User: The target is the beta-lactamase regulatory sensor-transducer BlaR1, from Bacillales.

Target sequence: MIKKNEKYELYGKTGTGIVNGKYNNGWFVGYVITNHDKYYFATHLSDGNPSGKNAELISEKILKEMGVLNGQ

Starting antibody Fv, numbered sequentially along each chain: VH: DVQLVESGGGLVQPGGSRKLSCAASGFTFSDYRMHWVRQAPEKGLEWVAYIGKGSENKYYADTVKGRFTISRDNPKNTLFLQMTSLRSEDTAMYYCAREAYDEDVMALSMDVWGAGTTVTVSS VL: DIQLTQSPASLAVSLGQRVTISCRASESVTIFGMKHLQWYQQKPGQPPKLLIYAASNLASGVPARFSGSGSGTDFSLNIHPVEEDDIAMYFCQQNFKQPYTFGGGTKLEIK

Predicted structure:
């Protein structure tokens, strides 16, 4: 669905809330399947540039920093 | 027509080895996660292993870990289960199954199954 | 590991009646509205067939007399009205976390 490599598969869904023509919130909900565990996450943004795409990018960055996406 | 056909079963002595194959047709094999599931005679279903779209995304049930190896050959549309150190408890019908993704509900499920191949471990 | 307990283990009902099969998980298989619980039907001499995924979504070609419900640890499969073709074993299955597991099965017979 979203991203994969030899060792992991990332699945998820984004959403962008628009109120009065402006981005009001963004979210990304999903899970990653690895050789060890399934990790579930939800990320919600309500400030700055709160799009679903940015929620996805932030989620992927956090997962990478946590070492969950080891296998690149 | 989407189809999965298992082969390679048969009678084997305890401690022996056997390699099962699952031939896929009617769909893009490399786009799907695959599973092996077994059923001992007159028993329920036991999940054995999966392999992701990539050949290194694998997981095994504790009952087979270290003895069984799941693998896939995407160019040949074939899934494998290499079994070693077989025990009487491994006697079962072995099914391969395709796992599909529904993006609307973010759900994975085993939507297509083969007819199975029987492995009998007997002295 | 997540254990799934099905009840009843077997039952026999008359044609046209309602059947409810229960599946209880040893821990929640629901998160963020995602329900990681499937139902499979296995008729005598046949491989399993997907009936319901994500607790309540009918698989392709499955008649509307099948339905599923539940969340968290408690799930149900409902069949109404029961027909002769429904003689089978029914298994729940979770894919919330590895290793994936099945319930012990429920045998449905028609009186």
């Amino acid at each position: 669905m979203i991203k994969k490599n030899e060792k992991y598969e990332l699945y998820g869904k984004t959403g962008t809330g628009i109120v009065n023509g402006k981005y009001n919130n963004g979210w990304f909900v999903g899970y990653v399947i690895t050789n060890h565990d399934k990790y579930y996450f939800a990320t919600h943004l309500s400030d700055g540039n709160p799009s679903g795409k940015n929620a996805e990018l932030i989620s992927e960055k956090i997962l990478k920093e946590m070492g969950v996406l080891n296998g690149q | 027509d989407v189809q999965l056909v298992e082969s390679g079963g048969g009678l084997v002595q305890p401690g022996g080895s056997r390699k099962l194959s699952c031939a896929a047709s009617g769909f893009t094999f490399s786009d799907y996660r695959m599973h092996w599931v077994r059923q001992a005679p007159e028993k329920g279903l036991e999940w054995v292993a999966y392999i992701g779209k990539g050949s290194e995304n694998k997981y095994y049930a504790d009952t087979v870990k270290g003895r069984f190896t799941i693998s896939r050959d995407n160019p040949k549309n074939t899934l494998f289960l290499q079994m070693t150190s077989l025990r009487s408890e491994d006697t079962a019908m072995y099914y391969c199954a395709r796992e599909a993704y529904d993006e609307d509900v973010m759900a994975l499920s085993m939507d297509v199954w083969g007819a199975g191949t029987t492995v009998t471990v007997s002295s | 590991d997540i254990q799934l307990t099905q009840s009843p283990a077997s039952l026999a009902v008359s044609l046209g009646q309602r059947v409810t099969i229960s599946c209880r998980a040893s821990e929640s298989v629901t998160i963020f509205g995602m329900k990681h619980l499937q139902w499979y039907q296995q008729k005598p001499g046949q491989p399993p067939k997907l009936l319901i995924y994500a607790a309540s979504n009918l698989a392709s070609g499955v008649p509307a007399r099948f339905s599923g419900s539940g969340s968290g640890t408690d799930f149900s499969l409902n069949i109404h009205p029961v027909e002769e073709d429904d003689i089978a074993m029914y298994f729940c299955q979770q894919n919330f976390k590895q290793p994936y597991t099945f319930g012990g099965g429920t045998k449905l017979e028609i009186k």

All structures here are modeled, and every binding effect is a prediction, not a measurement.

What happens with heavy-chain Y101I and light-chain F32H?

Advisor: The predicted effect is strongly negative. Heavy-chain Tyr101 originally rests against target Tyr11, and light-chain Phe32 against target Val29, Tyr40, Phe41 and Ala42. The candidate has no reliable pose. A polar histidine may suit that hydrophobic patch poorly, but either edit could be responsible.

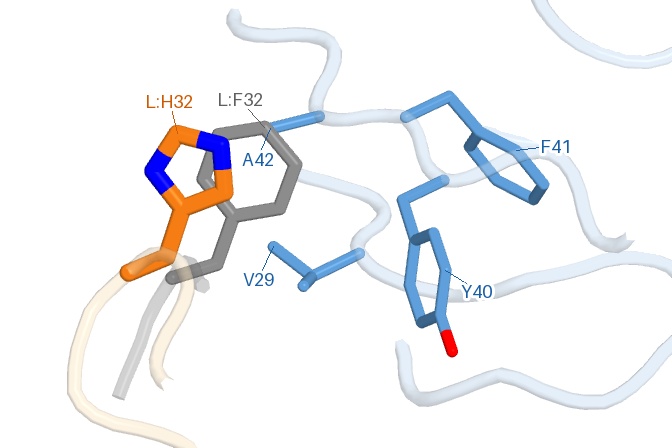
Light-chain F32H is overlaid on the earlier pose by target Val29, Tyr40, Phe41 and Ala42, with the old side chain gray, the new one orange and target residues blue. The close-ups each come from a single predicted structure, whose polar contacts are dashed; some don't hold up in repeat predictions, and the text doesn't count them.

User: What about light-chain H36F and N95E?

Advisor: This is a better predicted binder and becomes the current lead. Light-chain His36 packs against target Tyr40, whereas phenylalanine also reaches target Tyr31, plausibly extending the aromatic packing. Light-chain Glu95 keeps the asparagine's backbone hydrogen bond to target Lys38. Neither edit can be credited alone.

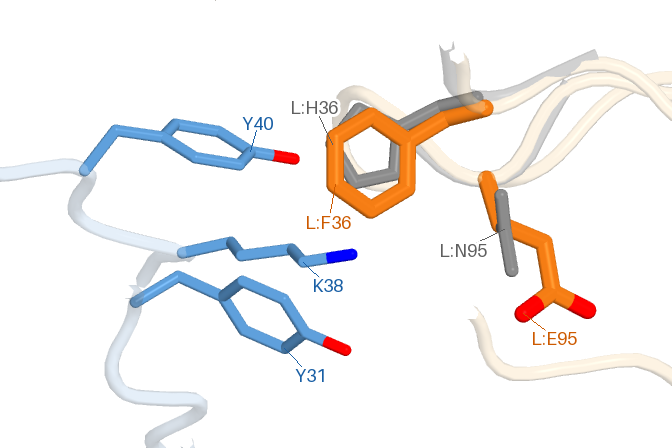
Light-chain H36F and N95E are shown with target Tyr31, Lys38 and Tyr40.

User: And heavy-chain G52S with light-chain F36Y?

Advisor: The candidate is a much poorer predicted binder. In the current lead, heavy-chain Gly52 only grazes target Glu9, and light-chain Phe36 lies against target Tyr31 and Tyr40. Both edits add bulk and a hydroxyl, which might cause crowding, but no dependable pose emerges to show it.

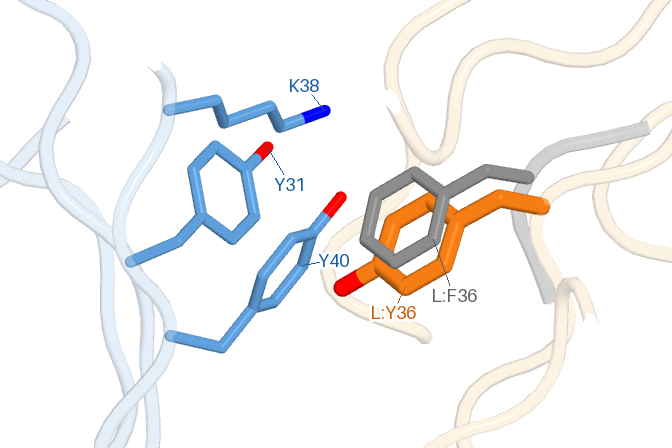
Light-chain F36Y appears beside target Tyr31, Lys38 and Tyr40.

User: How do heavy-chain Y50F and E56G fare?

Advisor: Their predicted effect is positive, so both join the current lead. Heavy-chain Phe50 still packs against target Ile33, though without tyrosine's hydrogen bond to the target Thr34 backbone. Heavy-chain Gly56 gives up glutamate's packing against target Glu6 and Lys7 but keeps the backbone pairing with Glu6.

Heavy-chain Gly56, Asn57 and Lys58 all gain hydrogen bonds to target Asn35, while light-chain Gln98 switches a bond from the backbone of target Lys38 to that of His36. Together, the edits may let the heavy-chain CDR2 loop settle more snugly.

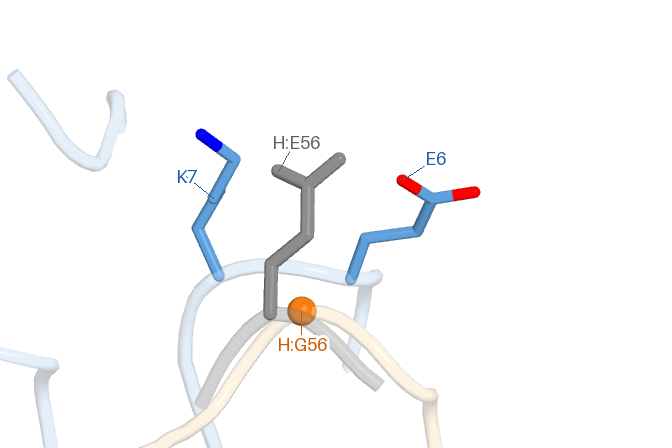
Heavy-chain E56G is shown near target Glu6 and Lys7.

User: What does heavy-chain M106D do?

Advisor: It has a large negative predicted effect. Heavy-chain Met106 nestles against target Gly12 and Lys13, and its backbone hydrogen-bonds to target Tyr31. With aspartate, the model finds no convincing pose. A short, charged side chain probably cannot replace methionine's flexible, nonpolar packing, even with a lysine nearby.

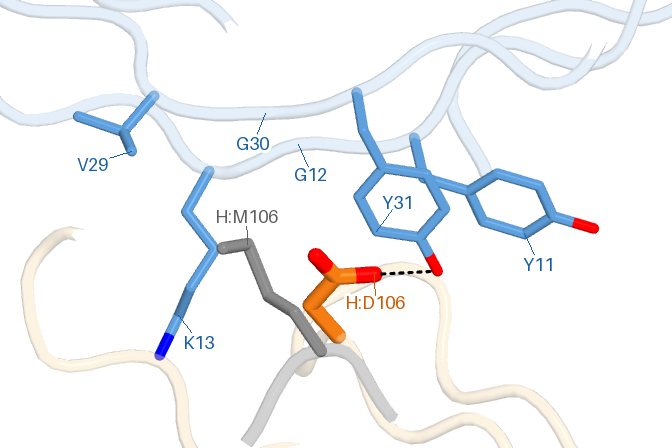
Heavy-chain M106D is drawn with target Gly12, Lys13, Val29 and Tyr31.

User: Suppose we combine heavy-chain F50I and light-chain F36Q.

Advisor: That gives a far poorer predicted binder. Heavy-chain Ile50 loses the phenylalanine's packing against target Ile33 and makes no lasting contact. Light-chain Gln36 trades packing against target Tyr31 and Tyr40 for a hydrogen bond to target Lys38. Heavy-chain Gly56 and Asn57 also lose hydrogen bonds to the target's loops. Removing the rings may loosen the fit, though their separate roles are unresolved.

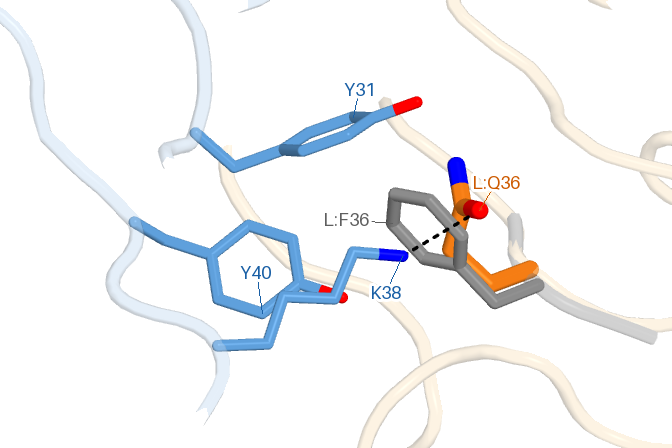
Light-chain F36Q is shown among target Tyr31, Lys38 and Tyr40.

User: What comes of heavy-chain A107P with light-chain F96M?

Advisor: The predicted effect is sharply negative. Heavy-chain Ala107 just brushes target Tyr31, while light-chain Phe96 packs against target Tyr40 and hydrogen-bonds to it through the backbone. The candidate's pose is uncertain. Proline could distort the heavy-chain CDR3 loop, or methionine could be a poor substitute for the ring.

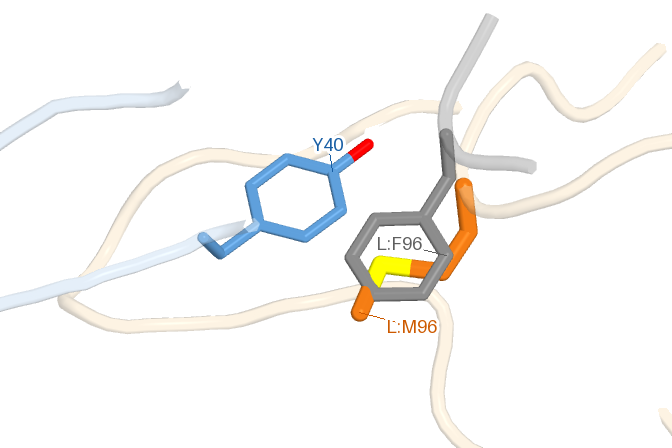
Light-chain F96M appears next to target Tyr40.

User: How about heavy-chain N57D and E103R?

Advisor: They make a much poorer predicted binder. Heavy-chain Asn57 hydrogen-bonds with target Glu6, Lys7, Ile33 and Asn35. Aspartate bonds only to the Asn35 backbone and brings a negative charge close to target Glu9. Heavy-chain Arg103 scarcely reaches target Lys13, to which the glutamate's backbone is bonded in the current lead. Charge repulsion is plausible at both sites.

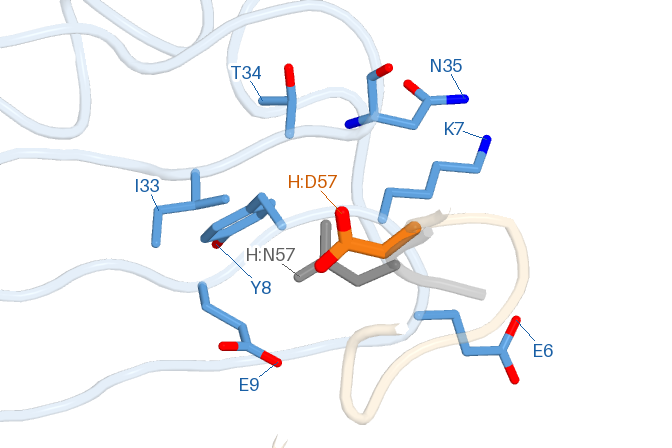
Heavy-chain N57D is shown with target Glu6, Lys7, Glu9, Ile33 and Asn35.

User: And heavy-chain Y59N alongside light-chain E95Q?

Advisor: The predicted effect is negative. Heavy-chain Tyr59 spans target Asn35 and His36. The smaller asparagine packs against Asn35 and bonds to its backbone but misses His36, which also loses its bond from light-chain Gln98. Light-chain Gln95 keeps the backbone bond to target Lys38. Lost contact with target His36 may matter, as may the removed charge.

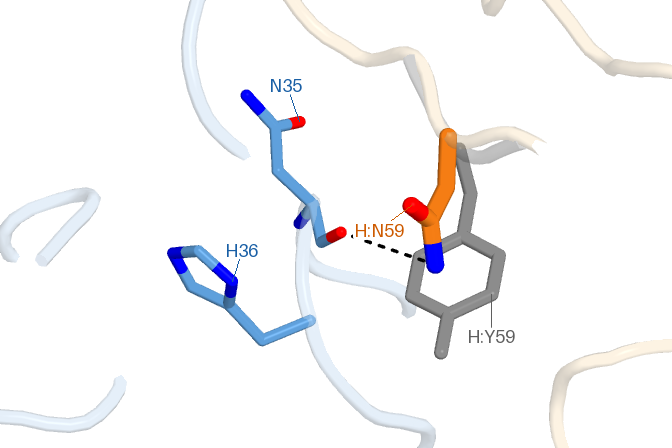
Heavy-chain Y59N is drawn beside target Asn35 and His36.

User: What follows from heavy-chain D104G?

Advisor: A far poorer predicted binder results. The backbone of heavy-chain Asp104 hydrogen-bonds to target Lys13, but glycine holds no stable contact, and the pose shifts. Since the lost bond comes from the backbone, glycine may simply make the loop too flexible to hold it in place.

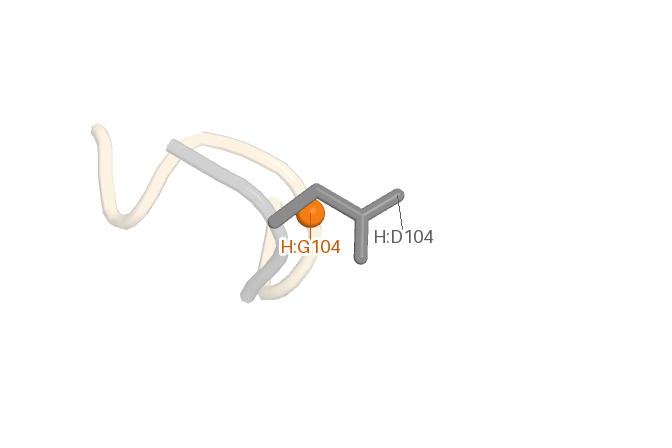
Heavy-chain D104G is shown with the old binder overlaid on the new pose, and no target residue is near enough to draw.

User: What about heavy-chain D104R with light-chain F36N?

Advisor: The predicted effect is about neutral, and the current lead stays. Heavy-chain Arg104 preserves the backbone bond to target Lys13 despite the charge reversal, suggesting that loop shape matters more than charge here. Light-chain Asn36 loses the aromatic packing and only skims target Lys38 and Tyr40. Light-chain Met34 gains packing against target Tyr40, perhaps compensating.

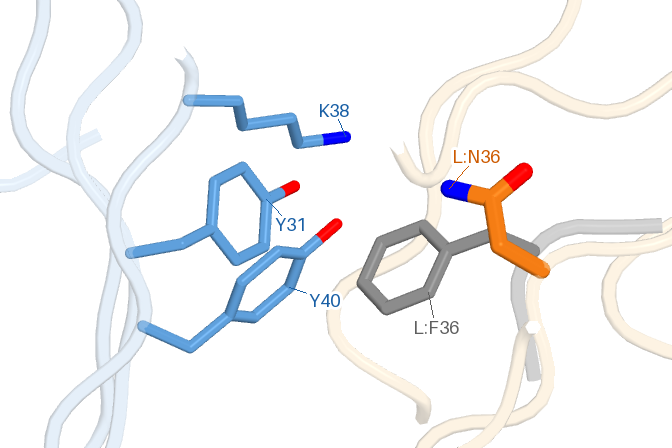
Light-chain F36N appears with target Tyr31, Lys38 and Tyr40.

User: How does heavy-chain M106H do?

Advisor: Its predicted effect is strongly negative. Methionine's fit against target Gly12 and Lys13 and its backbone bond to target Tyr31 give way to an unreliable pose. Histidine is stiffer and more polar, so, as with aspartate, the site seems to favor a pliable hydrophobic side chain.

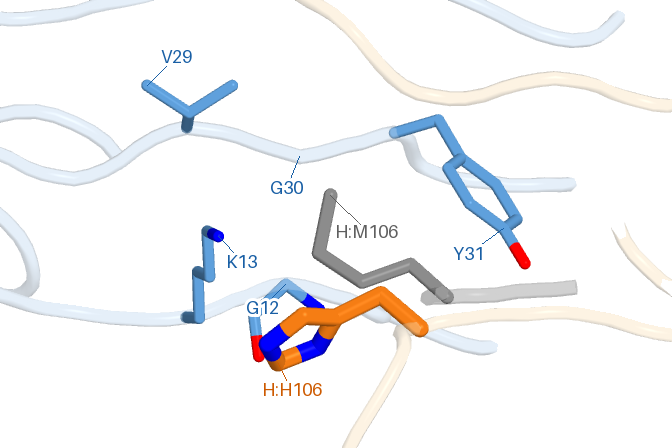
Heavy-chain M106H is shown against target Gly12, Lys13, Val29 and Tyr31.

User: And heavy-chain R33F plus light-chain E95D?

Advisor: This candidate is a much poorer predicted binder. Heavy-chain Arg33 forms a salt bridge with target Glu9 and packs against target Ile33, while light-chain Glu95 has its backbone bond to target Lys38. No trustworthy pose remains. Phenylalanine cannot form that salt bridge, making it the likelier cause, though the aspartate may contribute.

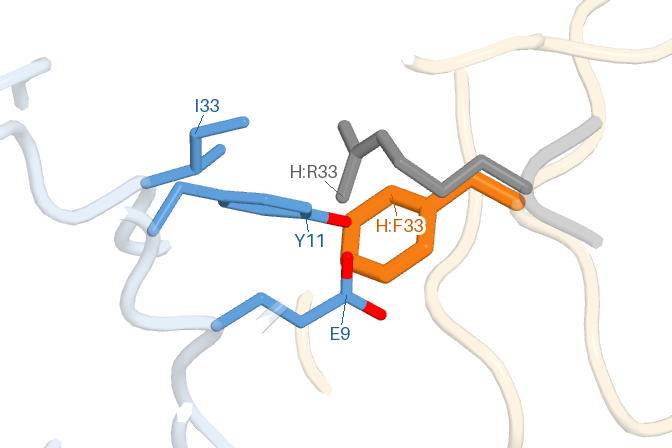
Heavy-chain R33F is overlaid on the earlier pose near target Glu9, Tyr11 and Ile33.

User: What do heavy-chain K53I and light-chain F36H give?

Advisor: The predicted effect is roughly neutral, so neither is kept. Heavy-chain Ile53 loses lysine's contact with target Met1 but retains packing against target Lys4 and Glu9 and the backbone bond to Glu9. Light-chain His36 meets target Tyr31 and Tyr40 as phenylalanine does, and heavy-chain Asn57 swaps some hydrogen bonds for others. Both substitutes appear to preserve the main contacts.

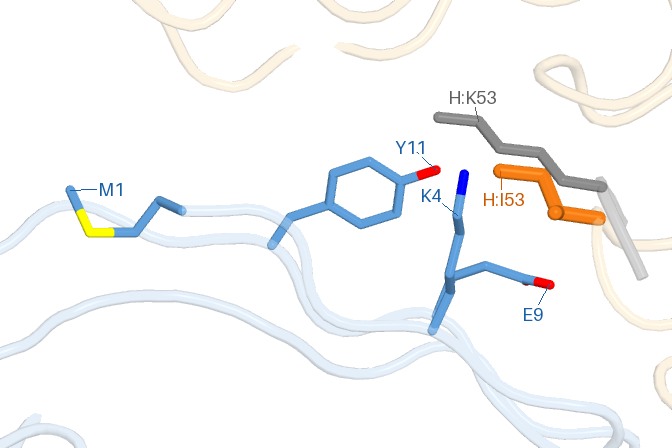
Heavy-chain K53I is drawn with target Met1, Lys4, Glu9 and Tyr11.

User: What about heavy-chain K53A?

Advisor: It is a better predicted binder and becomes the current lead. Alanine drops lysine's packing against target Met1, Lys4 and Glu9 but keeps the backbone bond to Glu9. Heavy-chain Asp31 gains a backbone bond to target Lys4, and heavy-chain Tyr101 reaches target Ile2, although heavy-chain Asn57 loses touch with target Lys7. Isoleucine also removes the charge, without a gain in its paired candidate, so alanine's small size may be what helps.

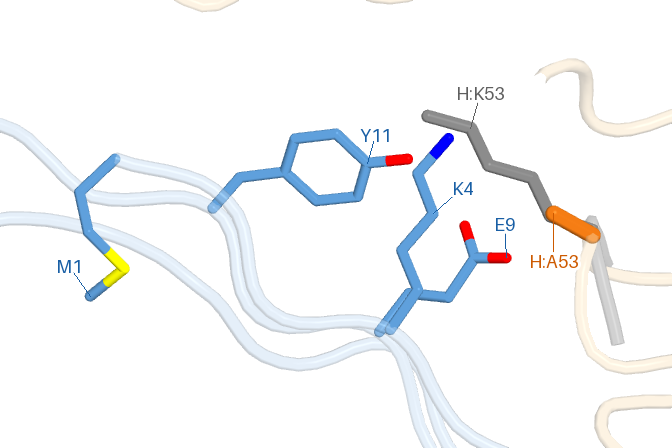
Heavy-chain K53A is shown near target Met1, Lys4, Glu9 and Tyr11.

User: Which design is best overall, and what does this target want?

Advisor: The best carries heavy-chain Y50F, K53A and E56G with light-chain H36F and N95E. It is a far better predicted binder than the start, with a confidently modeled interface.

Final sequence: VH: DVQLVESGGGLVQPGGSRKLSCAASGFTFSDYRMHWVRQAPEKGLEWVAFIGAGSGNKYYADTVKGRFTISRDNPKNTLFLQMTSLRSEDTAMYYCAREAYDEDVMALSMDVWGAGTTVTVSS VL: DIQLTQSPASLAVSLGQRVTISCRASESVTIFGMKFLQWYQQKPGQPPKLLIYAASNLASGVPARFSGSGSGTDFSLNIHPVEEDDIAMYFCQQEFKQPYTFGGGTKLEIK

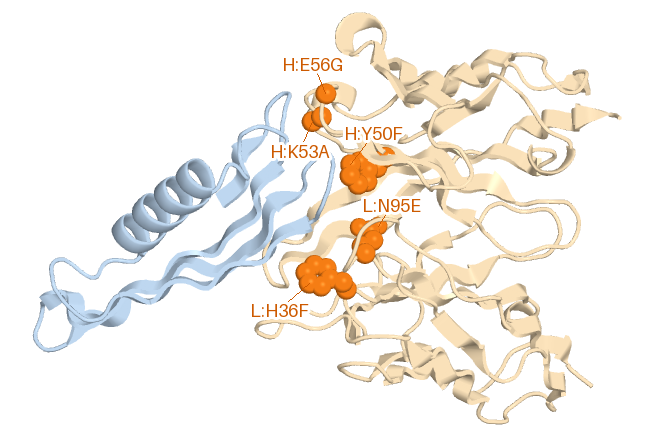
The final complex shows the target in pale blue, the binder in pale orange and the side chains that differ from the start as orange spheres.

The predictions favor hydrophobic cover for the target's strands: heavy-chain Met106 against target Gly12, Lys13 and Val29, heavy-chain Tyr101 and Leu108 against target Tyr11, and light-chain Phe32 and Phe96 around target Tyr40. Light-chain position 36 appears more tolerant.

Around target Glu9, Ile33 and the neighboring loops, they favor positive heavy-chain Arg33, neutral Asn57, aromatic side chains at 50 and 59, and small residues at 53 and 56, where the backbone makes the hydrogen bonds.

They most clearly disfavor aspartate or histidine at heavy-chain 106 and glycine at heavy-chain 104. With less certainty, since the evidence comes from paired edits, they also argue against placing negative charge beside target Glu9, removing its salt bridge, or stripping the rings that cover target Ile33 and Tyr40.